# Reading a minibinder interface, side chain by side chain

Our target was a putative bacterial pterin-4-alpha-carbinolamine dehydratase: MIELSSKQCTESPGDGSALGQDETEELLSSLEPRWQLGEERKSISFTFTFDNYYQTMAFVNVVAQIAHQQNHHPELLISYRQCNIRYSTHSVGGLSVNDFICAAKINIAQKL

We started from this 68-residue minibinder: MEIISVPEAMRRKEEFLERFLKDEESNAIVRMIMDGAKDTDDPNVWSIRLIVDKDGEEYELTLYYRPN

Modelled complex:
């Protein structure tokens, strides 16, 4: 099985439709277990916690770089020690494989 | 609309975040929304929108830049 983190996001994920339940569950099962599925299977989120502001900011910059490289962007809620990351794909009105690819890349980058 | 370089956009983003988040006692939460092309008629312009509520006041910064 090809690891999600080695894949690249695409401009037109799938056939332009949001992932169904079976596909979503399969992809979610391949991610770090703490990734949470949002309401109606429309998003995934994860809260990262750090020791201080500088670690939090370093992580935010890593996320921004991944979003830039993949042309696929999350919403972030950022505080002194935490960063909540929420991925969704607006063009399909829910989740696409791109959300899971970027989530996987973030977990790899976090392990450093 | 001022369109800036990627490095300048990142610098201003960090300055905004530092203003509200460097002090642990602030308890601030900044919402950061990054959108490619959606905020403009130019598909080559991206945006970062930063929003924070602090003590009943809302602060917002929107940065527009061209990805390399």
């Amino acid at each position: 099985m090809i690891e999600l983190s080695s894949k690249q996001c695409t401009e037109s994920p799938g056939d332009g439709s949001a992932l169904g339940q079976d596909e979503t569950e399969e992809l979610l099962s391949s991610l770090e277990p703490r990734w949470q599925l949002g309401e109606e299977r429309k998003s995934i989120s994860f809260t990262f916690t750090f020791d201080n502001y500088y670690q939090t900011m370093a992580f935010v910059n890593v996320v921004a770089q991944i979003a830039h490289q993949q042309n696929h962007h999350p919403e972030l809620l950022i505080s002194y020690r935490q960063c909540n990351i929420r991925y969704s794909t607006h063009s399909v009105g829910g989740l696409s494989v791109n959300d899971f690819i970027c989530a996987a890349k973030i977990n790899i980058a976090q392990k450093l | 609309m001022e369109i800036i370089s990627v490095p300048e956009a990142m610098r201003r983003k960090e300055e905004f975040l530092e203003r509200f988040l460097k002090d642990e006692e602030s308890n601030a939460i900044v919402r950061m929304i990054m959108d490619g092309a959606k905020d403009t008629d130019d598909p080559n312009v991206w945006s970062i929108r930063l929003i924070v509520d602090k003590d009943g006041e809302e602060y917002e910064l929107t940065l527009y830049y061209r990805p390399n």

Let's begin with the site. The binder's first strand paired with a target strand, V30 and M32 making backbone hydrogen bonds to the target's I78 and L76. The binder's first helix lay against the target's Y53, M57 and N61, while its W46 met the target's H68, N71 and H73.

Every structure and outcome here was computed, and none was checked by experiment.

## Design 1: E14N, E57K

The predicted effect of E14N with E57K was favorable for binding. Helix position 14 only grazed the target's Y53 and N61, before and after, and position 57, in the third strand, had no lasting contact. The contacts did not explain the gain, but both mutations were carried forward.

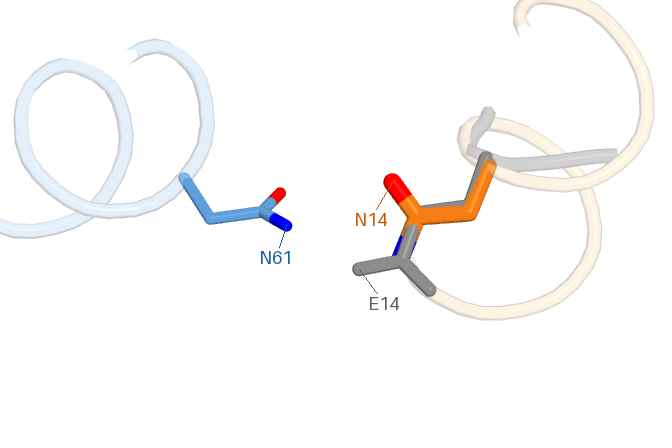
Here is E14N near the target's N61, with the old side chain gray, the new one orange and the target blue. These views use one predicted model apiece and draw its polar contacts as dashes; a bond that most other predictions lack is treated as absent in the text.

## Design 2: E24K, V30A

Introducing E24K and V30A kept predicted affinity about level. Loop position 24 rested on the target's Y80 with either charge. Alanine preserved the hydrogen bond to the target's I78, as you would expect of a backbone interaction. Neither was kept.

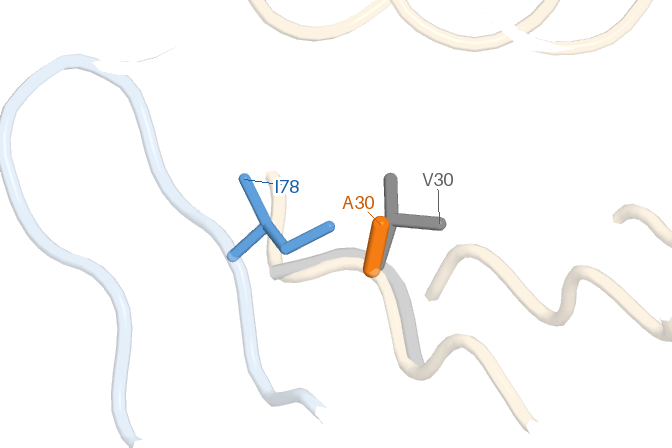
V30A beside the target's I78.

## Design 3: I29L, K38H

What I29L and K38H did to modelled binding was essentially nothing. Leucine lay against the target's L77 as isoleucine had, and histidine gave up only a faint touch on the target's H90. Both were set aside.

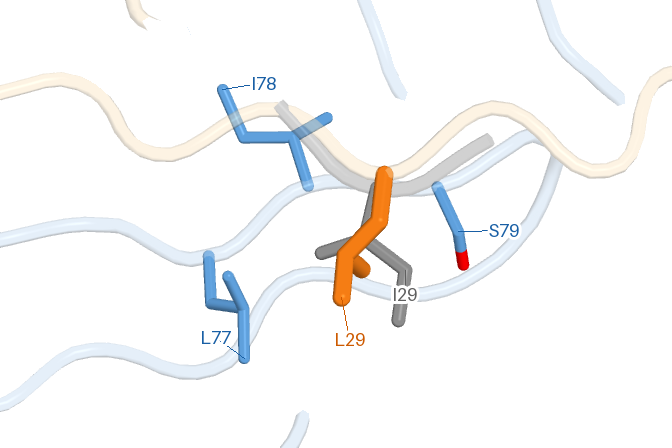
I29L with the target's L77, I78 and S79.

## Design 4: K22Q, R31I, M32Y

With K22Q, R31I and M32Y, predicted affinity fell sharply. Q22 still met the target's Y53, but I31 lost arginine's salt bridge to the target's E75 and its packing on L77. Y32 retained the strand pairing and reached the target's V60. The missing charge or a buried tyrosine hydroxyl may have been responsible; we cannot separate them.

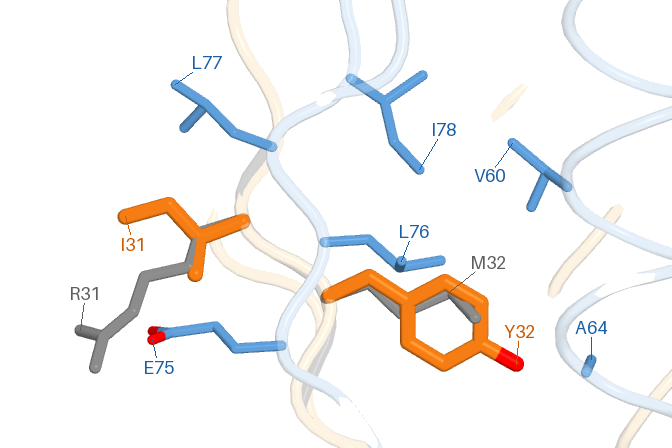
M32Y and R31I among the target's V60, E75, L76 and L77.

## Design 5: N14I, I29F

Against the best design so far, N14I with I29F was predicted to make a poorer binder. I14 remained peripheral. F29 spread across the target's L77 and S79, while the binder's R31 lost its hold on L77, so perhaps the ring crowded its neighbor.

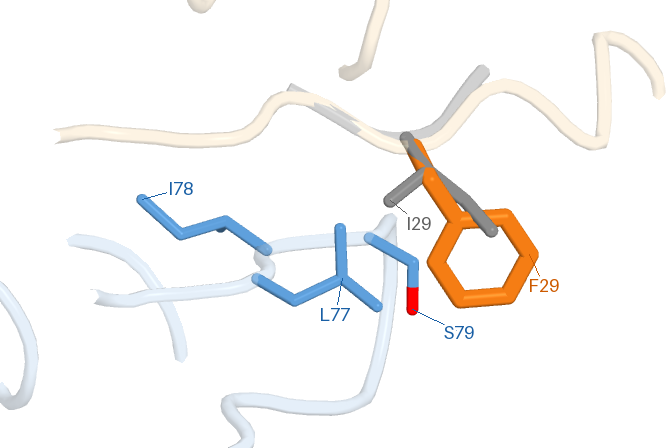
I29F beside the target's L77, I78 and S79.

## Design 6: L17M, M32Q, M34L

The computed effect of L17M, M32Q and M34L was strongly unfavorable. The original residues had covered the target's M57, A64, H73, L76 and I78. The variant could not be placed reliably, leaving no new contacts to read. Polar glutamine against the target's hydrophobic L76 and I78 was one plausible cause.

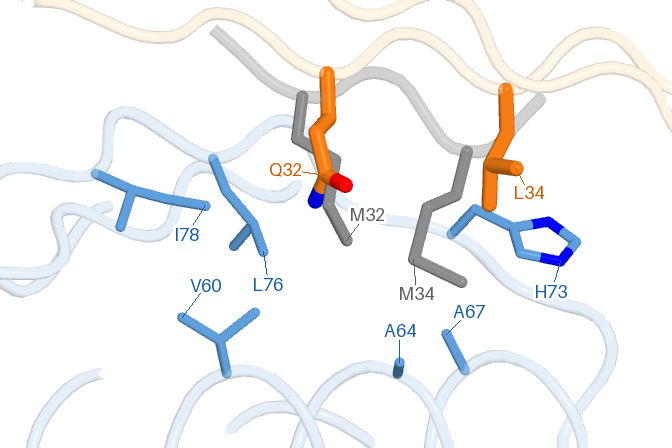
M32Q and M34L laid onto the earlier design's pose, near the target's A64, H73, L76 and I78.

## Design 7: E18R, G36D

Introducing E18R and G36D left expected affinity about the same. R18 preserved both the packing and the backbone hydrogen bond with the target's Y53, suggesting that charge mattered little there. D36 only skimmed the target's N71 and H73. Neither went forward.

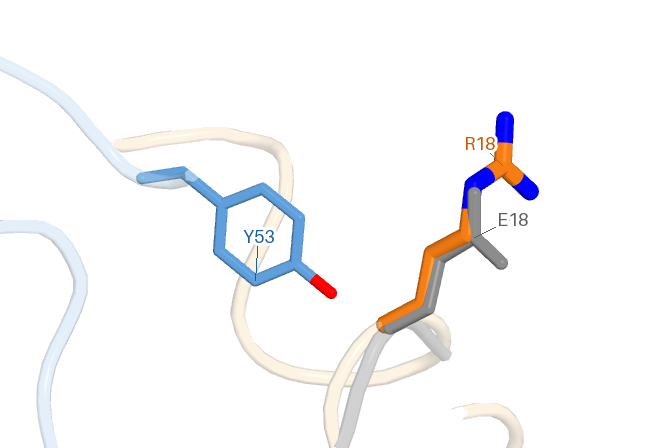
E18R beside the target's Y53.

## Design 8: K22A, I29V, V30A

K22A, I29V and V30A did essentially nothing to predicted binding. The smaller residues still reached the target's Y53, L77 and I78, respectively, so these positions apparently needed little bulk. The best design so far stood.

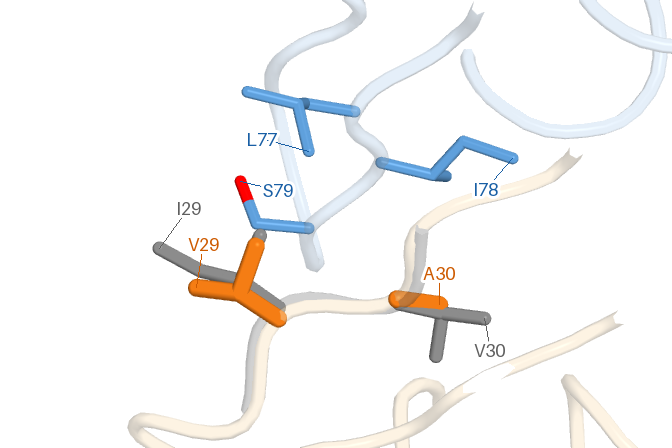
V30A and I29V along the target's L77, I78 and S79.

## Design 9: V6F, E18D, I29V

With V6F, E18D and I29V, predicted affinity increased. V6 had made no stable contact, whereas F6 reached from the helix onto the target's Q65 and H68. D18 added a hydrogen bond to the target's Y53, V29 stayed on the target's L77, and the binder's K38 gained a hydrogen bond to the target's H90. The ring's reach and the shorter acid's geometry were both plausible contributors, though neither was tested alone. All three mutations were carried forward.

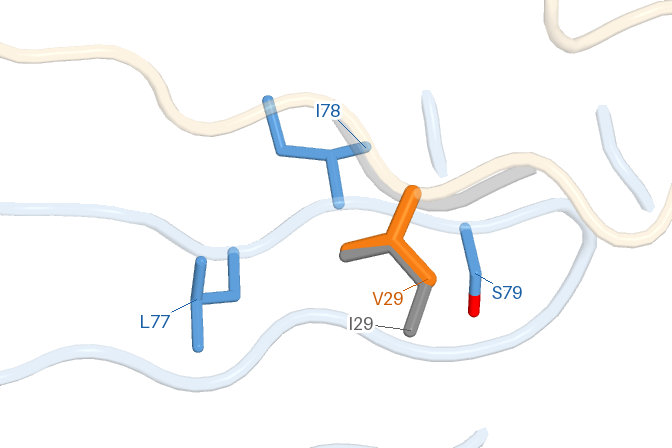
I29V with the target's L77, I78 and S79.

## Design 10: L21Y, E24M, P67I

Against this new best design, L21Y, E24M and P67I were predicted to make a far poorer binder. L21 had nestled among the target's Y53, I78 and S79; tyrosine exchanged I78 for Y80. M24 nearly let go of the target's Y80, and I67 lost a backbone hydrogen bond to the target's H68. The binder's D18 and K22 also lost interactions with the target's Y53, hinting that the larger ring displaced the helix.

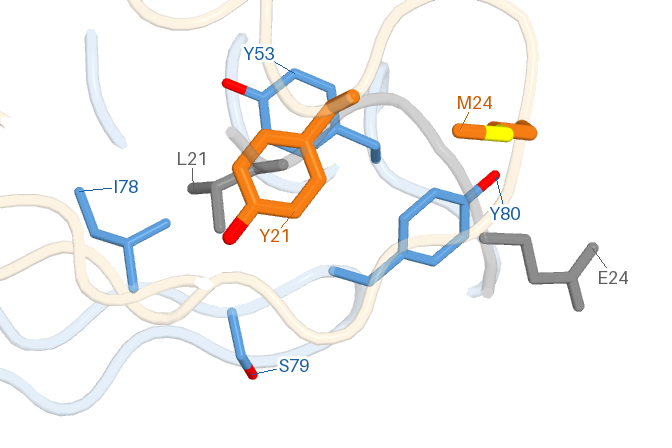
L21Y and E24M among the target's Y53, I78, S79 and Y80.

## Design 11: K22G, E25K, M32F

The modelled effect of K22G, E25K and M32F was neutral. F32 held methionine's contacts and added the target's V60 and A64, a hydrophobic surface suited to a phenyl ring. G22 largely released the target's Y53, and position 25 stayed uninvolved. Gains and losses may have cancelled, and nothing was kept.

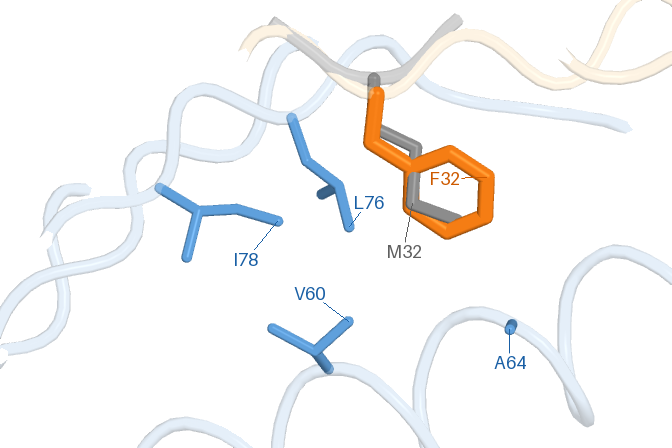
M32F among the target's V60, A64, L76 and I78.

## Design 12: K13S, L17Y, L21W

Introducing K13S, L17Y and L21W greatly lowered predicted affinity. S13 lost lysine's hydrogen bond to the target's N61, and Y17 held the target's M57 but lost I78. W21 touched more of the target than leucine had, yet the binder's M32 came off the target's I78. The bulky rings may have spoiled a close fit.

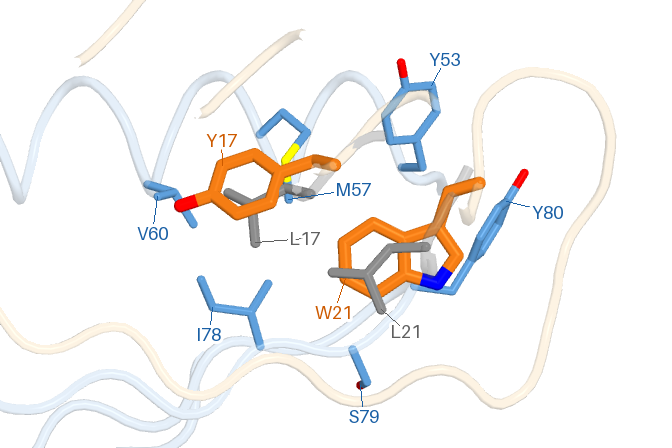
L21W and L17Y near the target's Y53, M57, I78 and Y80.

## Design 13: M34F, G36A

M34F and G36A made essentially no difference to computed binding. F34 stayed on the target's A64 and H73 while trading A67 for P74, suggesting room for another hydrophobic shape. A36 lost only a glancing contact with the target's H73. Neither was retained.

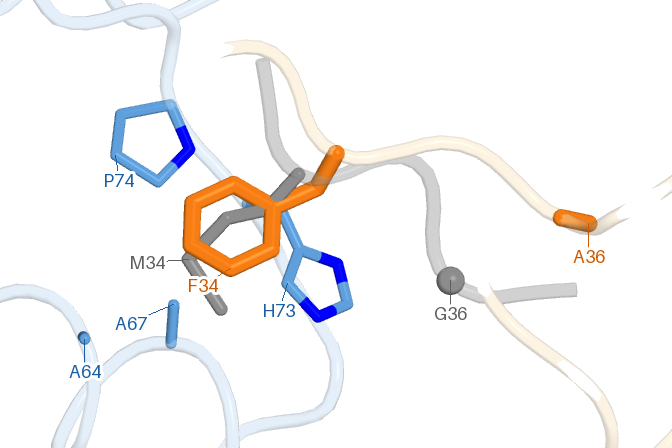
M34F and G36A near the target's A64, A67, H73 and P74.

## Design 14: D18E, V30L, M32L

With D18E, V30L and M32L, expected affinity decreased. Both leucines preserved the earlier strand contacts, but E18 kept only the backbone hydrogen bond to the target's Y53. That pointed toward a role for aspartate, although a poorer leucine fit remained possible.

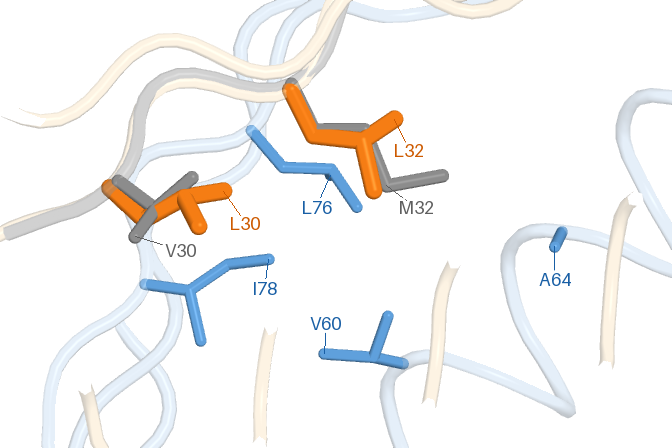
M32L and V30L beside the target's V60, A64, L76 and I78.

## Design 15: E24D, V30A, R31K

Against the best design so far, E24D, V30A and R31K were predicted to make a weaker binder. Each kept its contacts, including the salt bridge from position 31 to the target's E75. However, the binder's L17, L21 and V29 lost packing on the target's I78, S79 and L77, respectively. Since V30A had appeared in neutral designs, the shorter side chain at 24 or 31 seemed the likelier cause.

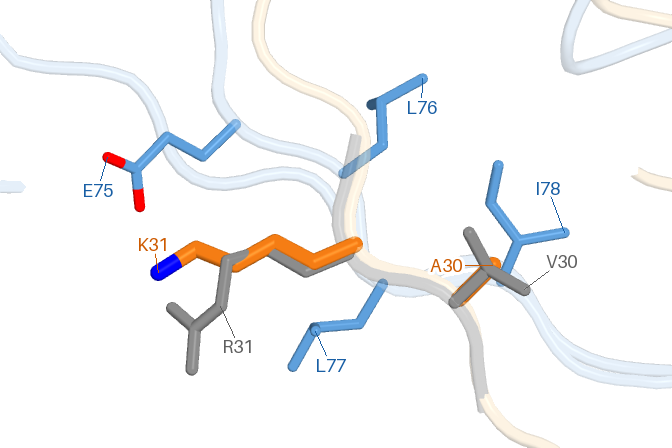
R31K and V30A along the target's E75, L76, L77 and I78.

## Design 16: V30A, M32F, P67K

The predicted effect of V30A, M32F and P67K was neutral. A30 maintained the strand pairing, F32 again reached the target's V60 and A64, and K67 lay against the target's H68 and N71. Contacts lost by the binder's L17, D18 and L21 may have offset these additions. None was kept.

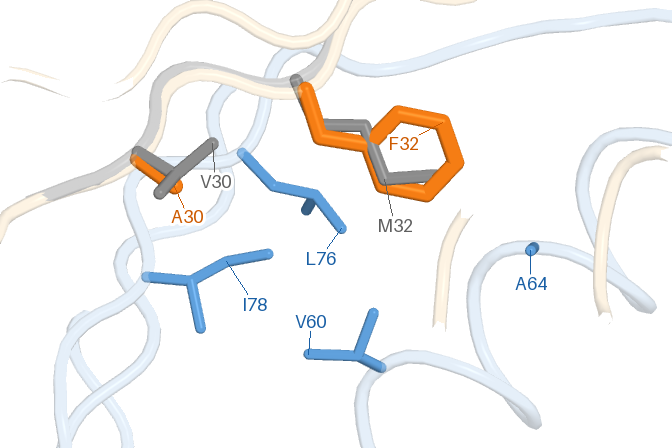
M32F and V30A with the target's V60, A64, L76 and I78.

## Design 17: M10E, K13Q

Introducing M10E and K13Q lowered modelled affinity. Q13 lost the hydrogen bond to the target's N61, while position 10 went from brushing the target's A64 to brushing N61. Either the lost bond or the new acid could have hurt.

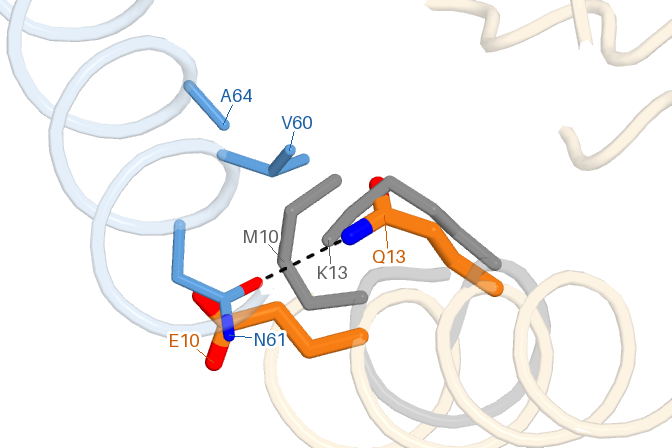
K13Q and M10E near the target's V60, N61 and A64.

## What this target wants

The best overall was design 9: MEIISFPEAMRRKNEFLDRFLKDEESNAVVRMIMDGAKDTDDPNVWSIRLIVDKDGKEYELTLYYRPN

It carried V6F, E14N, E18D, I29V and E57K, and was predicted to bind far better than the start, with a confidently modelled interface.

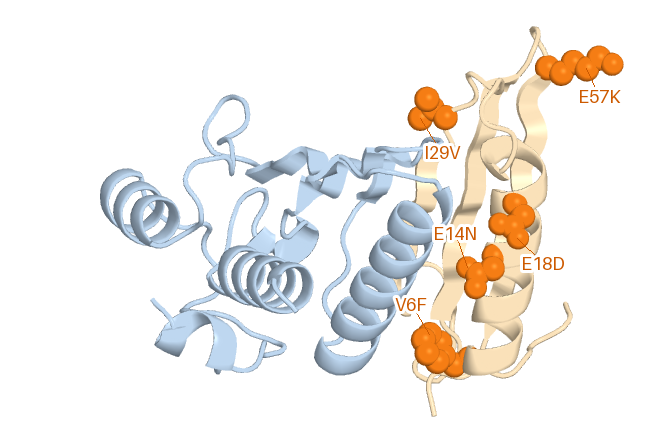
The whole final complex, with the target pale blue, the binder pale orange and the side chains changed from the start as orange spheres.

So what should you take home? The predictions favor a binder strand paired with the target's L76 and I78, carrying arginine at 31 for the target's E75 and methionine or phenylalanine at 32 and 34. On the binder's helix, they favor leucines at 17 and 21 against the target's I78, lysine at 13 for its N61, aspartate at 18 for its Y53, and phenylalanine at 6 for its Q65 and H68. Binder positions 22, 29 and 30 tolerated smaller residues.

The predictions argue against aromatic rings at binder positions 17, 21 and 29, polar groups at 32, and giving up K13 or R31. Because the mutations came in groups, each of these preferences remains an inference.